Target, small ribosomal subunit protein bS16 from Mesomycoplasma hyopneumoniae: MVRIRLQRMGSKFNPFYKIVVADARAPRDGRFIEALGYYNPQQKFAKVNLEKTYRWLHIGAQVTQTVRNIFSKKGVFKNFLEQKSSRA

Starting antibody Fv: VH: QVQLQESGPGLVKPSETLSLTCTVSGYSISSVNSWNWIRQPFGKGLEWMGYIGYLDDTSFNPSLKNRVTISRDTSKNQFSLKLSSVTAADTAVYYCARDFNNDILGYWGQGTTVTVSS VL: DIQMTQSPSSLSASVGDRVTITCRASQDVNGFLNWYQQKPGKAPKLLIYYASRLQSGVPSRFSGSGSGTDYTFTISSLQPEDIATYFCQQDVNLPFTFGGGTKLEIK

Structure prediction before any mutation:
């Protein structure tokens, strides 16, 4: 199945992450299916392409705990549930 | 419809604190959004000052050197800007703005002019 | 900070002309780039987000393209009501930063 996870992009002293969708069996820093956004832990700031992210959440993509924490603080899940209920 | 309206004094003396309020109507300030302040000196570009999010999390432009405070009052459906130790360089039009999502600034107030002068 | 360099700073064009404005970022903004229109005495209005997505209610003559550090805003056929200053803006990293603007006038 597919998983939404962080992929390290920065250096040891300037950590920076890409938020990606990847096959659950793929290596952590290996190939991914689609980039969804970025996370800067020093600024505690995430930028997330919500249109792409909602498509993967709607299909049932699994979310790692680290990304789940980021998405919760950004309100991704709350907005997703509101969007889902308004589609009726 | 969502409407944002800035209010506050149009004239502030140097060294004092500039204080502005954004009143939000047609939409709850408790919603999952970022609530931003942006300013524009006359004839110049736009400068993002900072935001407050729905968890009261704040972030500010480092160029403002910790002079900025942003807060919200959910009972009045308002959020506010304070800019301390103002100088003439802080003379600008001040806008409040809400993202439509993901910090994309889709809804802006009309702006209010603040002049810093003796 | 990501610096946004916009060109030209001003331009004059006739009704019906194709208008192109460019925006260069000092580092990769990966398509997280917005375009705003500001008419005199008014607040900026969001036209385009994610580099190329048209905001609801924006006429189709407006478009955006680009990737990495280089982005382009186009008006396919200039109309009289398009007199404004146009700004690009990145929202990929804090602080959010704007280009210096392009003042568009009708000949």
């Amino acid at each position: 199945m597919v998983r939404i996870r962080l992929q390290r992009m920065g250096s040891k002293f300037n950590p920076f992450y890409k938020i990606v969708v990847a096959d659950a069996r793929a290596p952590r820093d290996g190939r991914f299916i689609e980039a969804l956004g970025y996370y800067n832990p020093q600024q505690k700031f995430a930028k997330v392409n919500l249109e792409k992210t909602y498509r993967w959440l709607h299909i049932g993509a699994q979310v790692t705990q680290t990304v789940r924490n980021i998405f919760s603080k950004k309100g991704v899940f709350k907005n997703f549930l509101e969007q889902k209920s308004s589609r009726a | 419809q969502v409407q944002l309206q800035e209010s506050g004094p149009g004239l502030v003396k140097p060294s004092e604190t500039l204080s502005l309020t954004c009143t939000v109507s047609g939409y709850s300030i408790s919603s999952v959004n970022s609530w931003n302040w942006i300013r524009q000196p006359f004839g110049k570009g736009l400068e993002w000052m900072g935001y407050i999010g729905y968890l009261d999390d704040t972030s500010f432009n480092p160029s403002l050197k910790n002079r900025v405070t942003i807060s919200r009052d959910t009972s009045k459906n308002q959020f506010s800007l304070k800019l301390s130790s103002v100088t003439a360089a802080d003379t600008a039009v001040y806008y409040c703005a809400r993202d439509f999502n993901n910090d994309i600034l889709g809804y802006w107030g009309q702006g209010t002019t603040v002049t810093v002068s003796s | 900070d990501i610096q946004m360099t916009q060109s030209p700073s001003s331009l004059s064009a006739s009704v019906g002309d194709r208008v192109t404005i460019t925006c260069r970022a000092s580092q990769d903004v990966n398509g997280f780039l917005n375009w705003y229109q500001q008419k005199p005495g008014k607040a900026p209005k969001l036209l385009i987000y994610y580099a190329s997505r048209l905001q609801s209610g924006v006429p189709s003559r407006f478009s955006g393209s680009g990737s990495g550090t280089d982005y382009t805003f186009t008006i396919s056929s200039l109309q009289p009501e398009d007199i404004a200053t146009y700004f690009c803006q990145q929202d990929v990293n804090l602080p959010f930063t704007f280009g210096g603007g392009t003042k568009l006038e009708i000949k």

The site spans strand residues Tyr38, Phe45 and Lys47, nearby loops, and helical residues including Leu50, Lys74 and Lys78. Antibody residues are marked HC (heavy chain) or LC (light chain); unmarked residues are the target's. Numbering runs sequentially along each chain. None of these antibodies has been made or assayed, so every structure and outcome is a prediction.

The starting Fv is the current lead until a variant improves on it.

## Step 1: HC 32 and LC 32

After HC p.Val32Leu / LC p.Phe32Trp, does predicted binding go down?

Prediction: Yes, it goes down. In CDR-H1, HC Val32 rests against Gly75, Lys78 and Asn79, whereas leucine keeps only Gly75. In CDR-L1, tryptophan stays on Lys47 but trades Tyr38 for Val48 and Asn49. Either larger side chain may fit less well. Neither is kept.

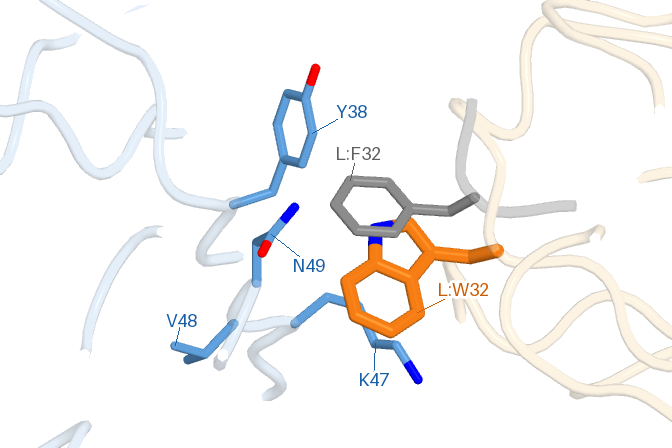
LC p.Phe32Trp beside Tyr38, Lys47, Val48 and Asn49, with the old side chain gray, the new one orange and target residues blue. Only one of the repeated predictions is pictured each time, with dashes for its possible hydrogen bonds; the text follows the consensus of the predictions, so the two can differ.

## Step 2: HC 55 and LC 91

Should I expect HC p.Leu55Tyr / LC p.Asp91Leu to boost binding?

Prediction: No, expect a steep decline. HC Leu55 in CDR-H2 only grazes Lys73, while LC Asp91 in CDR-L3 forms a salt bridge with Lys47. Leucine cannot pair with that charge, a plausible cause, but the variant has no reliable pose to inspect. The current lead stands.

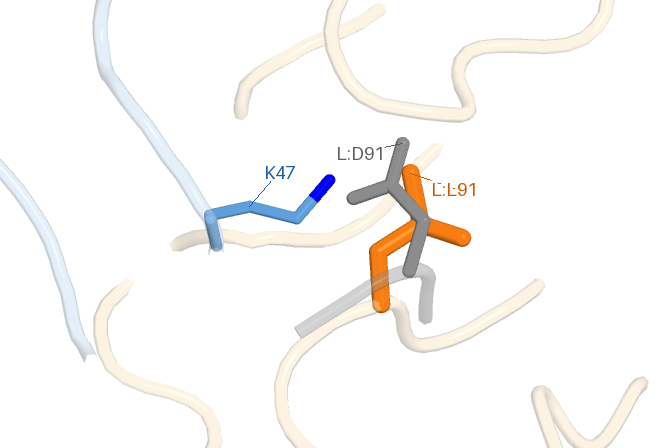
LC p.Asp91Leu beside Lys47.

## Step 3: HC 103 and LC 91

In what direction, if any, would HC p.Asp103Gln / LC p.Asp91Trp move predicted binding?

Prediction: Sharply downward. HC Asp103 in CDR-H3 pairs with Lys74, and LC Asp91 with Lys47. Neutralizing both may leave these lysines poorly partnered, although the model cannot place this variant with confidence. Both mutations are dropped.

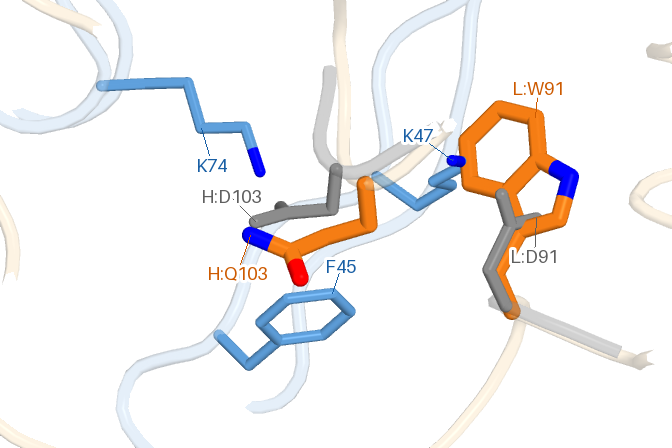
LC p.Asp91Trp / HC p.Asp103Gln with Phe45, Lys47 and Lys74, the variant overlaid on the earlier design's pose.

## Step 4: HC 102 and LC 91

Is it true that HC p.Asn102Ser / LC p.Asp91Tyr would leave predicted binding unaffected?

Prediction: No, it would drop. The shorter serine loses HC Asn102's hydrogen bond to the Val48 backbone and its packing against Lys47 and Val48. LC Tyr91 contacts Lys47 without a salt bridge, and HC Asp103 picks one up there. Every replacement of LC Asp91 has now fared worse, suggesting its charge matters, though each came with another mutation. The current lead stays.

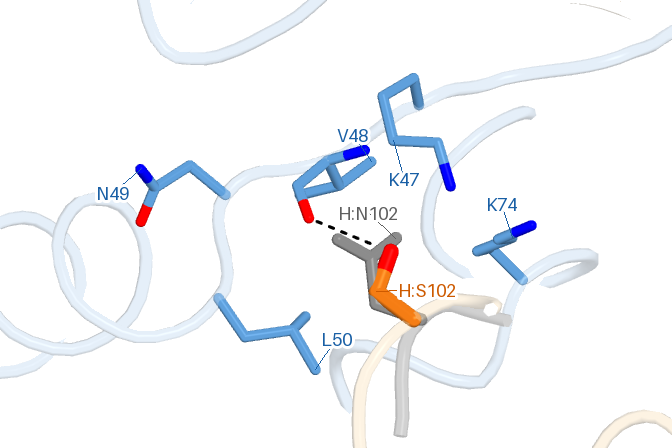
HC p.Asn102Ser among Lys47, Val48, Leu50 and Lys74.

## Step 5: HC 103

After HC p.Asp103Asn, does predicted binding go down?

Prediction: No, it goes up instead. The salt bridge to Lys74 becomes a hydrogen bond, and the asparagine also lies against Phe45. A neutral amide probably sits more comfortably beside an aromatic ring than a carboxylate does, while still offering lysine a polar partner. This variant becomes the current lead.

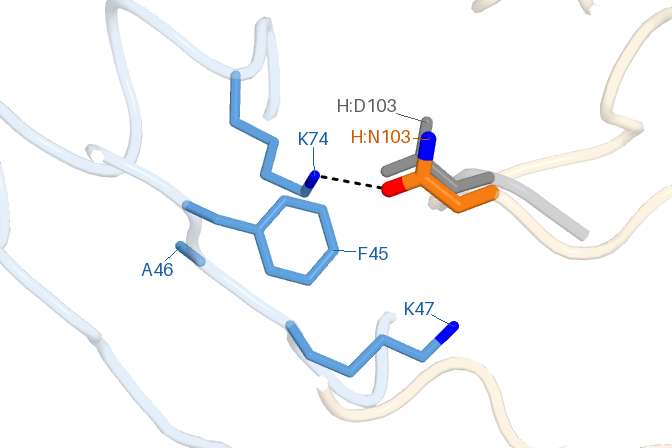
HC p.Asp103Asn with Phe45, Lys47 and Lys74.

## Step 6: HC 32 and HC 104

Should I expect HC p.Val32Ile / HC p.Ile104Thr to boost binding?

Prediction: No, expect a decline. Isoleucine at HC 32 keeps Gly75 and Lys78 but loses Asn79. In CDR-H3, threonine turns a glancing contact with Lys47 into a hydrogen bond, while HC Asn103 loses its bond to Lys74. The new bond apparently does not offset the losses, and neither mutation is kept.

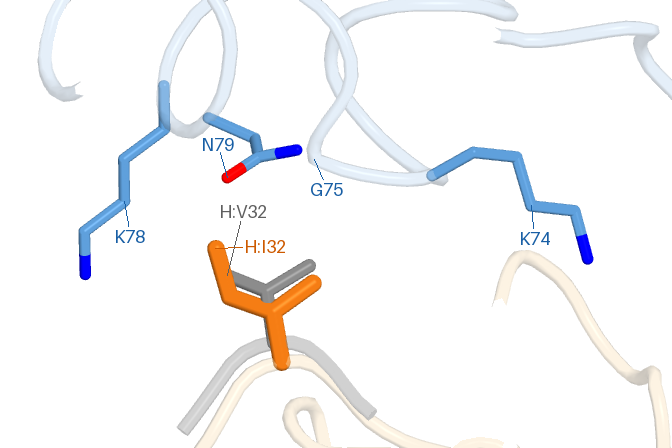
HC p.Val32Ile near Gly75, Lys78 and Asn79.

## Step 7: HC 101 and HC 102

In what direction, if any, would HC p.Asn101Glu / HC p.Asn102Tyr move predicted binding?

Prediction: Downward. HC Glu101 stays against Leu50 and adds a hydrogen bond to its backbone. HC Tyr102 reaches the backbone of Lys74 and Val76 but gives up asparagine's bond to the Val48 backbone. HC Asn103 also loses Phe45 and Lys74, so the bulkier pair may unsettle CDR-H3. The current lead stands.

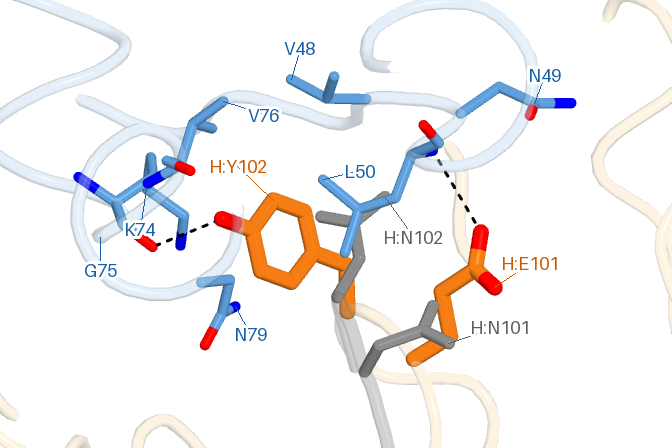
HC p.Asn101Glu / HC p.Asn102Tyr with Val48, Leu50, Lys74 and Val76.

## Step 8: HC 32

Is it true that HC p.Val32Leu alone would leave predicted binding unaffected?

Prediction: No, it would drop. Of valine's partners, Gly75, Lys78 and Asn79, leucine retains only Lys78. With the mutation isolated, the inference is firmer than in step 1: compact valine seems to match this surface better than a longer side chain. HC Val32 stays.

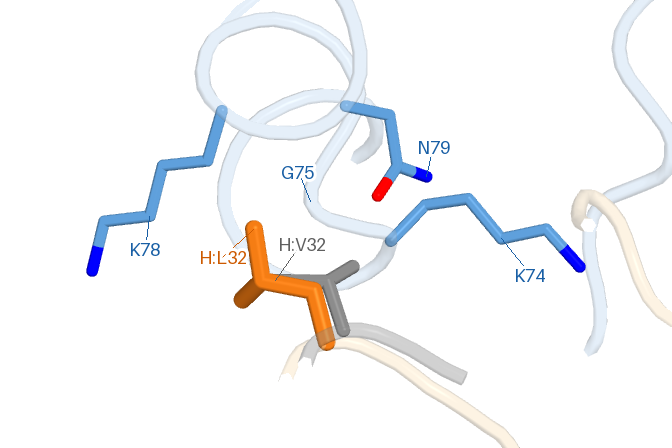
HC p.Val32Leu near Gly75, Lys78 and Asn79.

## Step 9: HC 54

After HC p.Tyr54Glu, does predicted binding go down?

Prediction: Yes, it goes down. HC Tyr54 in CDR-H2 hydrogen-bonds to the Ser72 backbone and covers Gly75. Glutamate merely brushes Lys73, and HC Val32 loses its packing too. Glycine leaves room for a ring to lie close, which likely matters more here than complementing the nearby lysines. The tyrosine is retained.

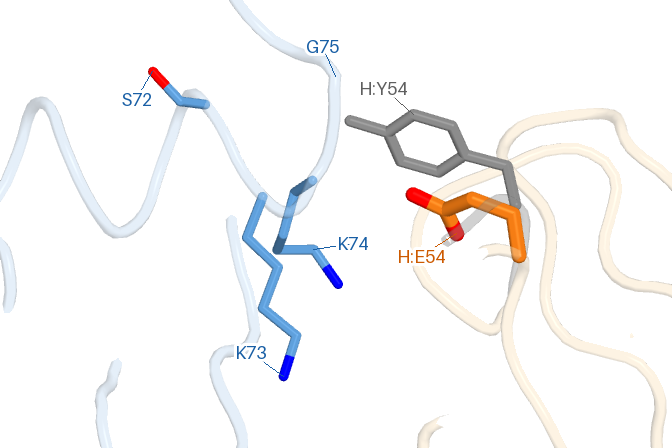
HC p.Tyr54Glu with Ser72, Lys73 and Gly75.

## Step 10: HC 32 and LC 94

Should I expect HC p.Val32Tyr / LC p.Leu94Glu to boost binding?

Prediction: No, expect a large decline. In the current lead, LC Leu94 of CDR-L3 rests on Phe45 and bonds to Gln43 through its backbone. Glutamate would put a charge against that ring, while tyrosine adds bulk at HC 32. With no dependable pose, both explanations remain guesses. The pair is dropped.

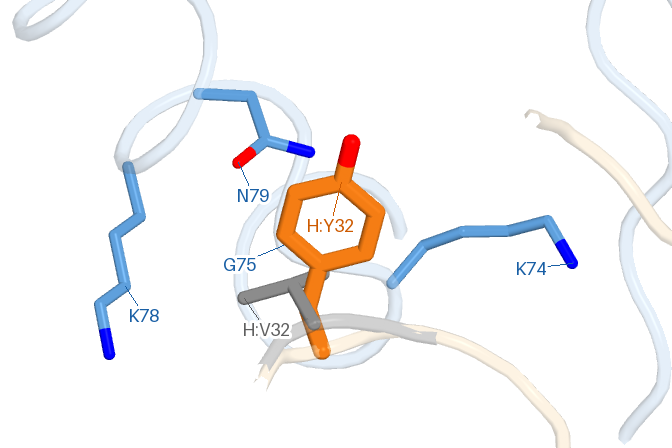
HC p.Val32Tyr with Gly75, Lys78 and Asn79, the variant overlaid on the earlier design's pose.

## Step 11: LC 94

In what direction, if any, would LC p.Leu94Phe move predicted binding?

Prediction: Steeply downward. Phenylalanine preserves leucine's backbone bond to Gln43 and its contact with Phe45, and even adds packing against Gln43. These contacts do not explain the fall, but hydrophobic character alone appears insufficient here. LC Leu94 stays.

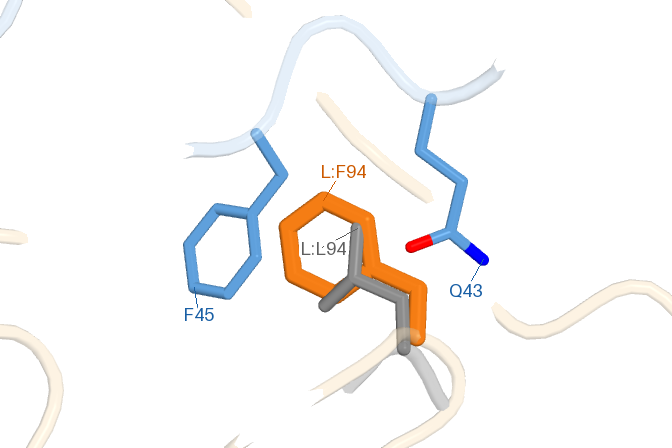
LC p.Leu94Phe beside Gln43 and Phe45.

## Step 12: HC 102 and LC 92

Is it true that HC p.Asn102Asp / LC p.Val92Ile would leave predicted binding unaffected?

Prediction: No, it would rise. Aspartate keeps asparagine's shape and its backbone-mediated bonds with Lys47 and Val48, while adding salt bridges to Lys47 and Lys74. In CDR-L3, LC Ile92 settles against Tyr38, which valine only skims in the current lead. Charge pairing and fuller packing could both contribute. Both mutations are carried forward.

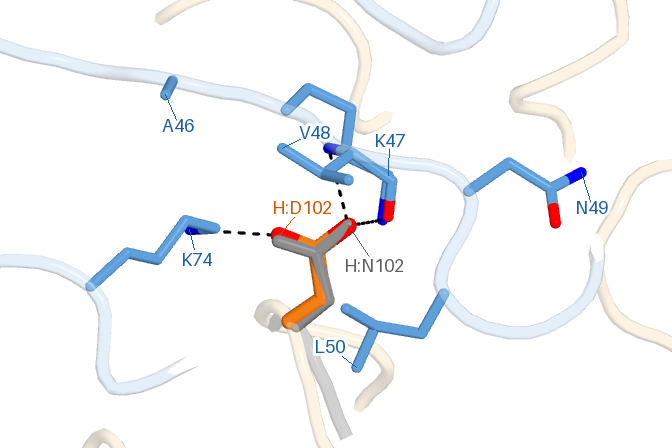
HC p.Asn102Asp among Lys47, Val48, Leu50 and Lys74.

## Step 13: LC 30 and LC 32

After LC p.Asn30Phe / LC p.Phe32Leu, does predicted binding go down?

Prediction: No, it goes up instead. LC Phe30 gives up asparagine's hydrogen bond to Tyr38 but packs against Met9, Phe16 and Tyr38. The smaller LC Leu32 keeps Tyr38 and Lys47 while releasing Gly37 and Asn49, and LC Ile92 now reaches Phe16. Covering this hydrophobic patch plausibly outweighs the lost contacts. The pair enters the current lead.

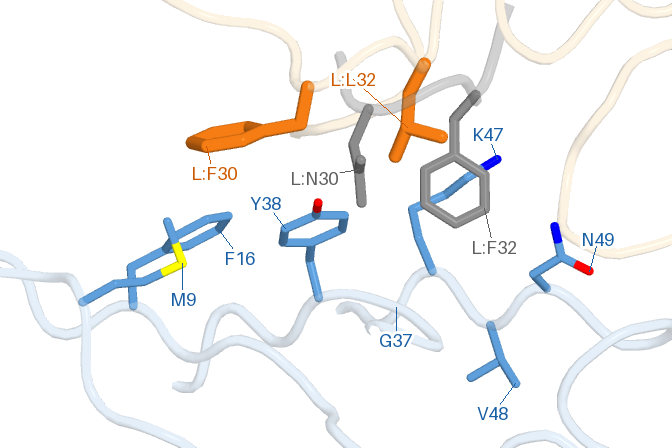
LC p.Asn30Phe / LC p.Phe32Leu with Met9, Phe16, Tyr38 and Lys47.

## Step 14: HC 32 and HC 103

Should I expect HC p.Val32Tyr / HC p.Asn103Asp to boost binding?

Prediction: No, expect a decline. HC Tyr32 spreads onto Leu50, Lys74 and Val76 but leaves Lys78. HC Asp103 stays on Phe45 and regains its salt bridge to Lys74, while HC Asp102 loses its bridge to Lys47. Adjacent acids may interfere with each other, or the tyrosine may shift the fit. Neither mutation is kept.

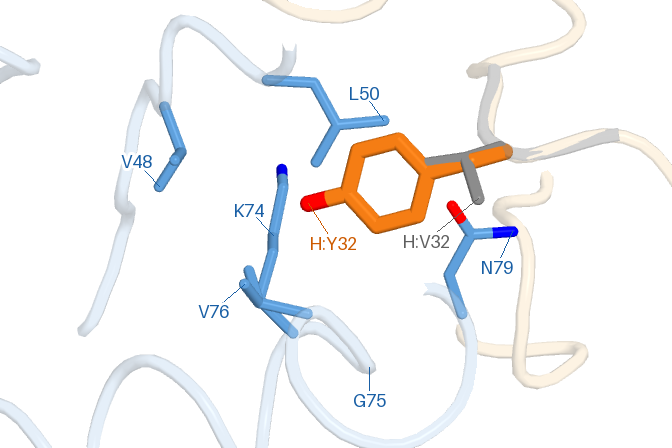
HC p.Val32Tyr with Leu50, Lys74, Gly75, Val76 and Asn79, the old binder overlaid on the new pose.

## Step 15: HC 32 and LC 32

In what direction, if any, would HC p.Val32Asp / LC p.Leu32Phe move predicted binding?

Prediction: Downward. HC Asp32 loses valine's contact with Asn79 and forms no salt bridge with Lys78. LC Phe32 adds Val48 and Asn49 to leucine's contacts, but LC Ile92 loses Phe16 and LC Asn93 loses a hydrogen bond to Asn40. The ring may shift the light chain's seating, though the aspartate could equally be responsible. The current lead stands.

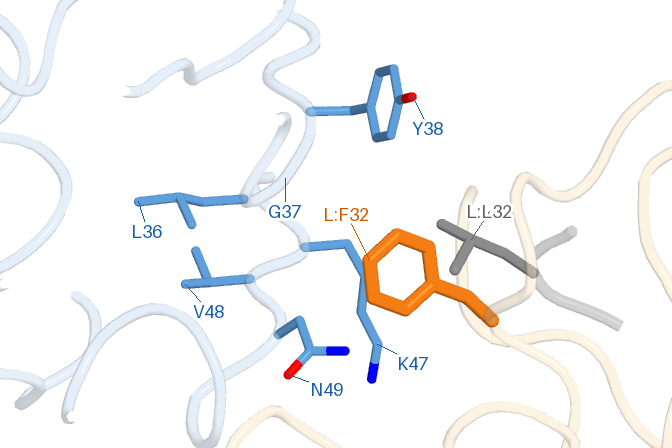
LC p.Leu32Phe with Tyr38, Lys47, Val48 and Asn49.

## What the target wants

The best design comes from step 13 and carries HC p.Asn102Asp / HC p.Asp103Asn / LC p.Asn30Phe / LC p.Phe32Leu / LC p.Val92Ile. Its predicted binding is far better than that of the starting Fv, and its interface is modelled with confidence.

Final sequence: VH: QVQLQESGPGLVKPSETLSLTCTVSGYSISSVNSWNWIRQPFGKGLEWMGYIGYLDDTSFNPSLKNRVTISRDTSKNQFSLKLSSVTAADTAVYYCARDFNDNILGYWGQGTTVTVSS VL: DIQMTQSPSSLSASVGDRVTITCRASQDVFGLLNWYQQKPGKAPKLLIYYASRLQSGVPSRFSGSGSGTDYTFTISSLQPEDIATYFCQQDINLPFTFGGGTKLEIK

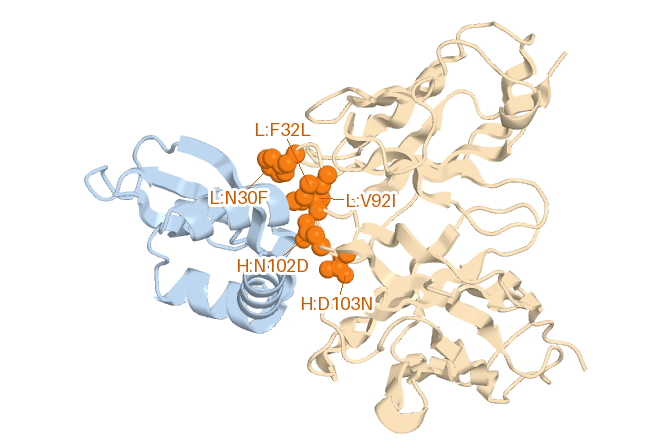
The whole final complex, with the target pale blue, the binder pale orange and side chains that differ from the start as orange spheres.

The predictions favor precisely placed acids: LC Asp91 facing Lys47, and HC Asp102 bridging Lys47 and Lys74. Next door, HC 103 does better as neutral asparagine against Phe45. They also favor hydrophobic cover for Met9, Phe16 and Tyr38, supplied by LC Phe30, LC Leu32 and LC Ile92. The individual shares of those residues and of HC Asp102 remain unresolved, since they arrived in pairs.

Single mutations support keeping compact valine at HC 32 and tyrosine at HC 54 around Gly75, and leucine at LC 94 against Phe45. The predictions argue against enlarging HC 32 or LC 94, removing the charge at LC 91, or adding an acid merely because a lysine is nearby.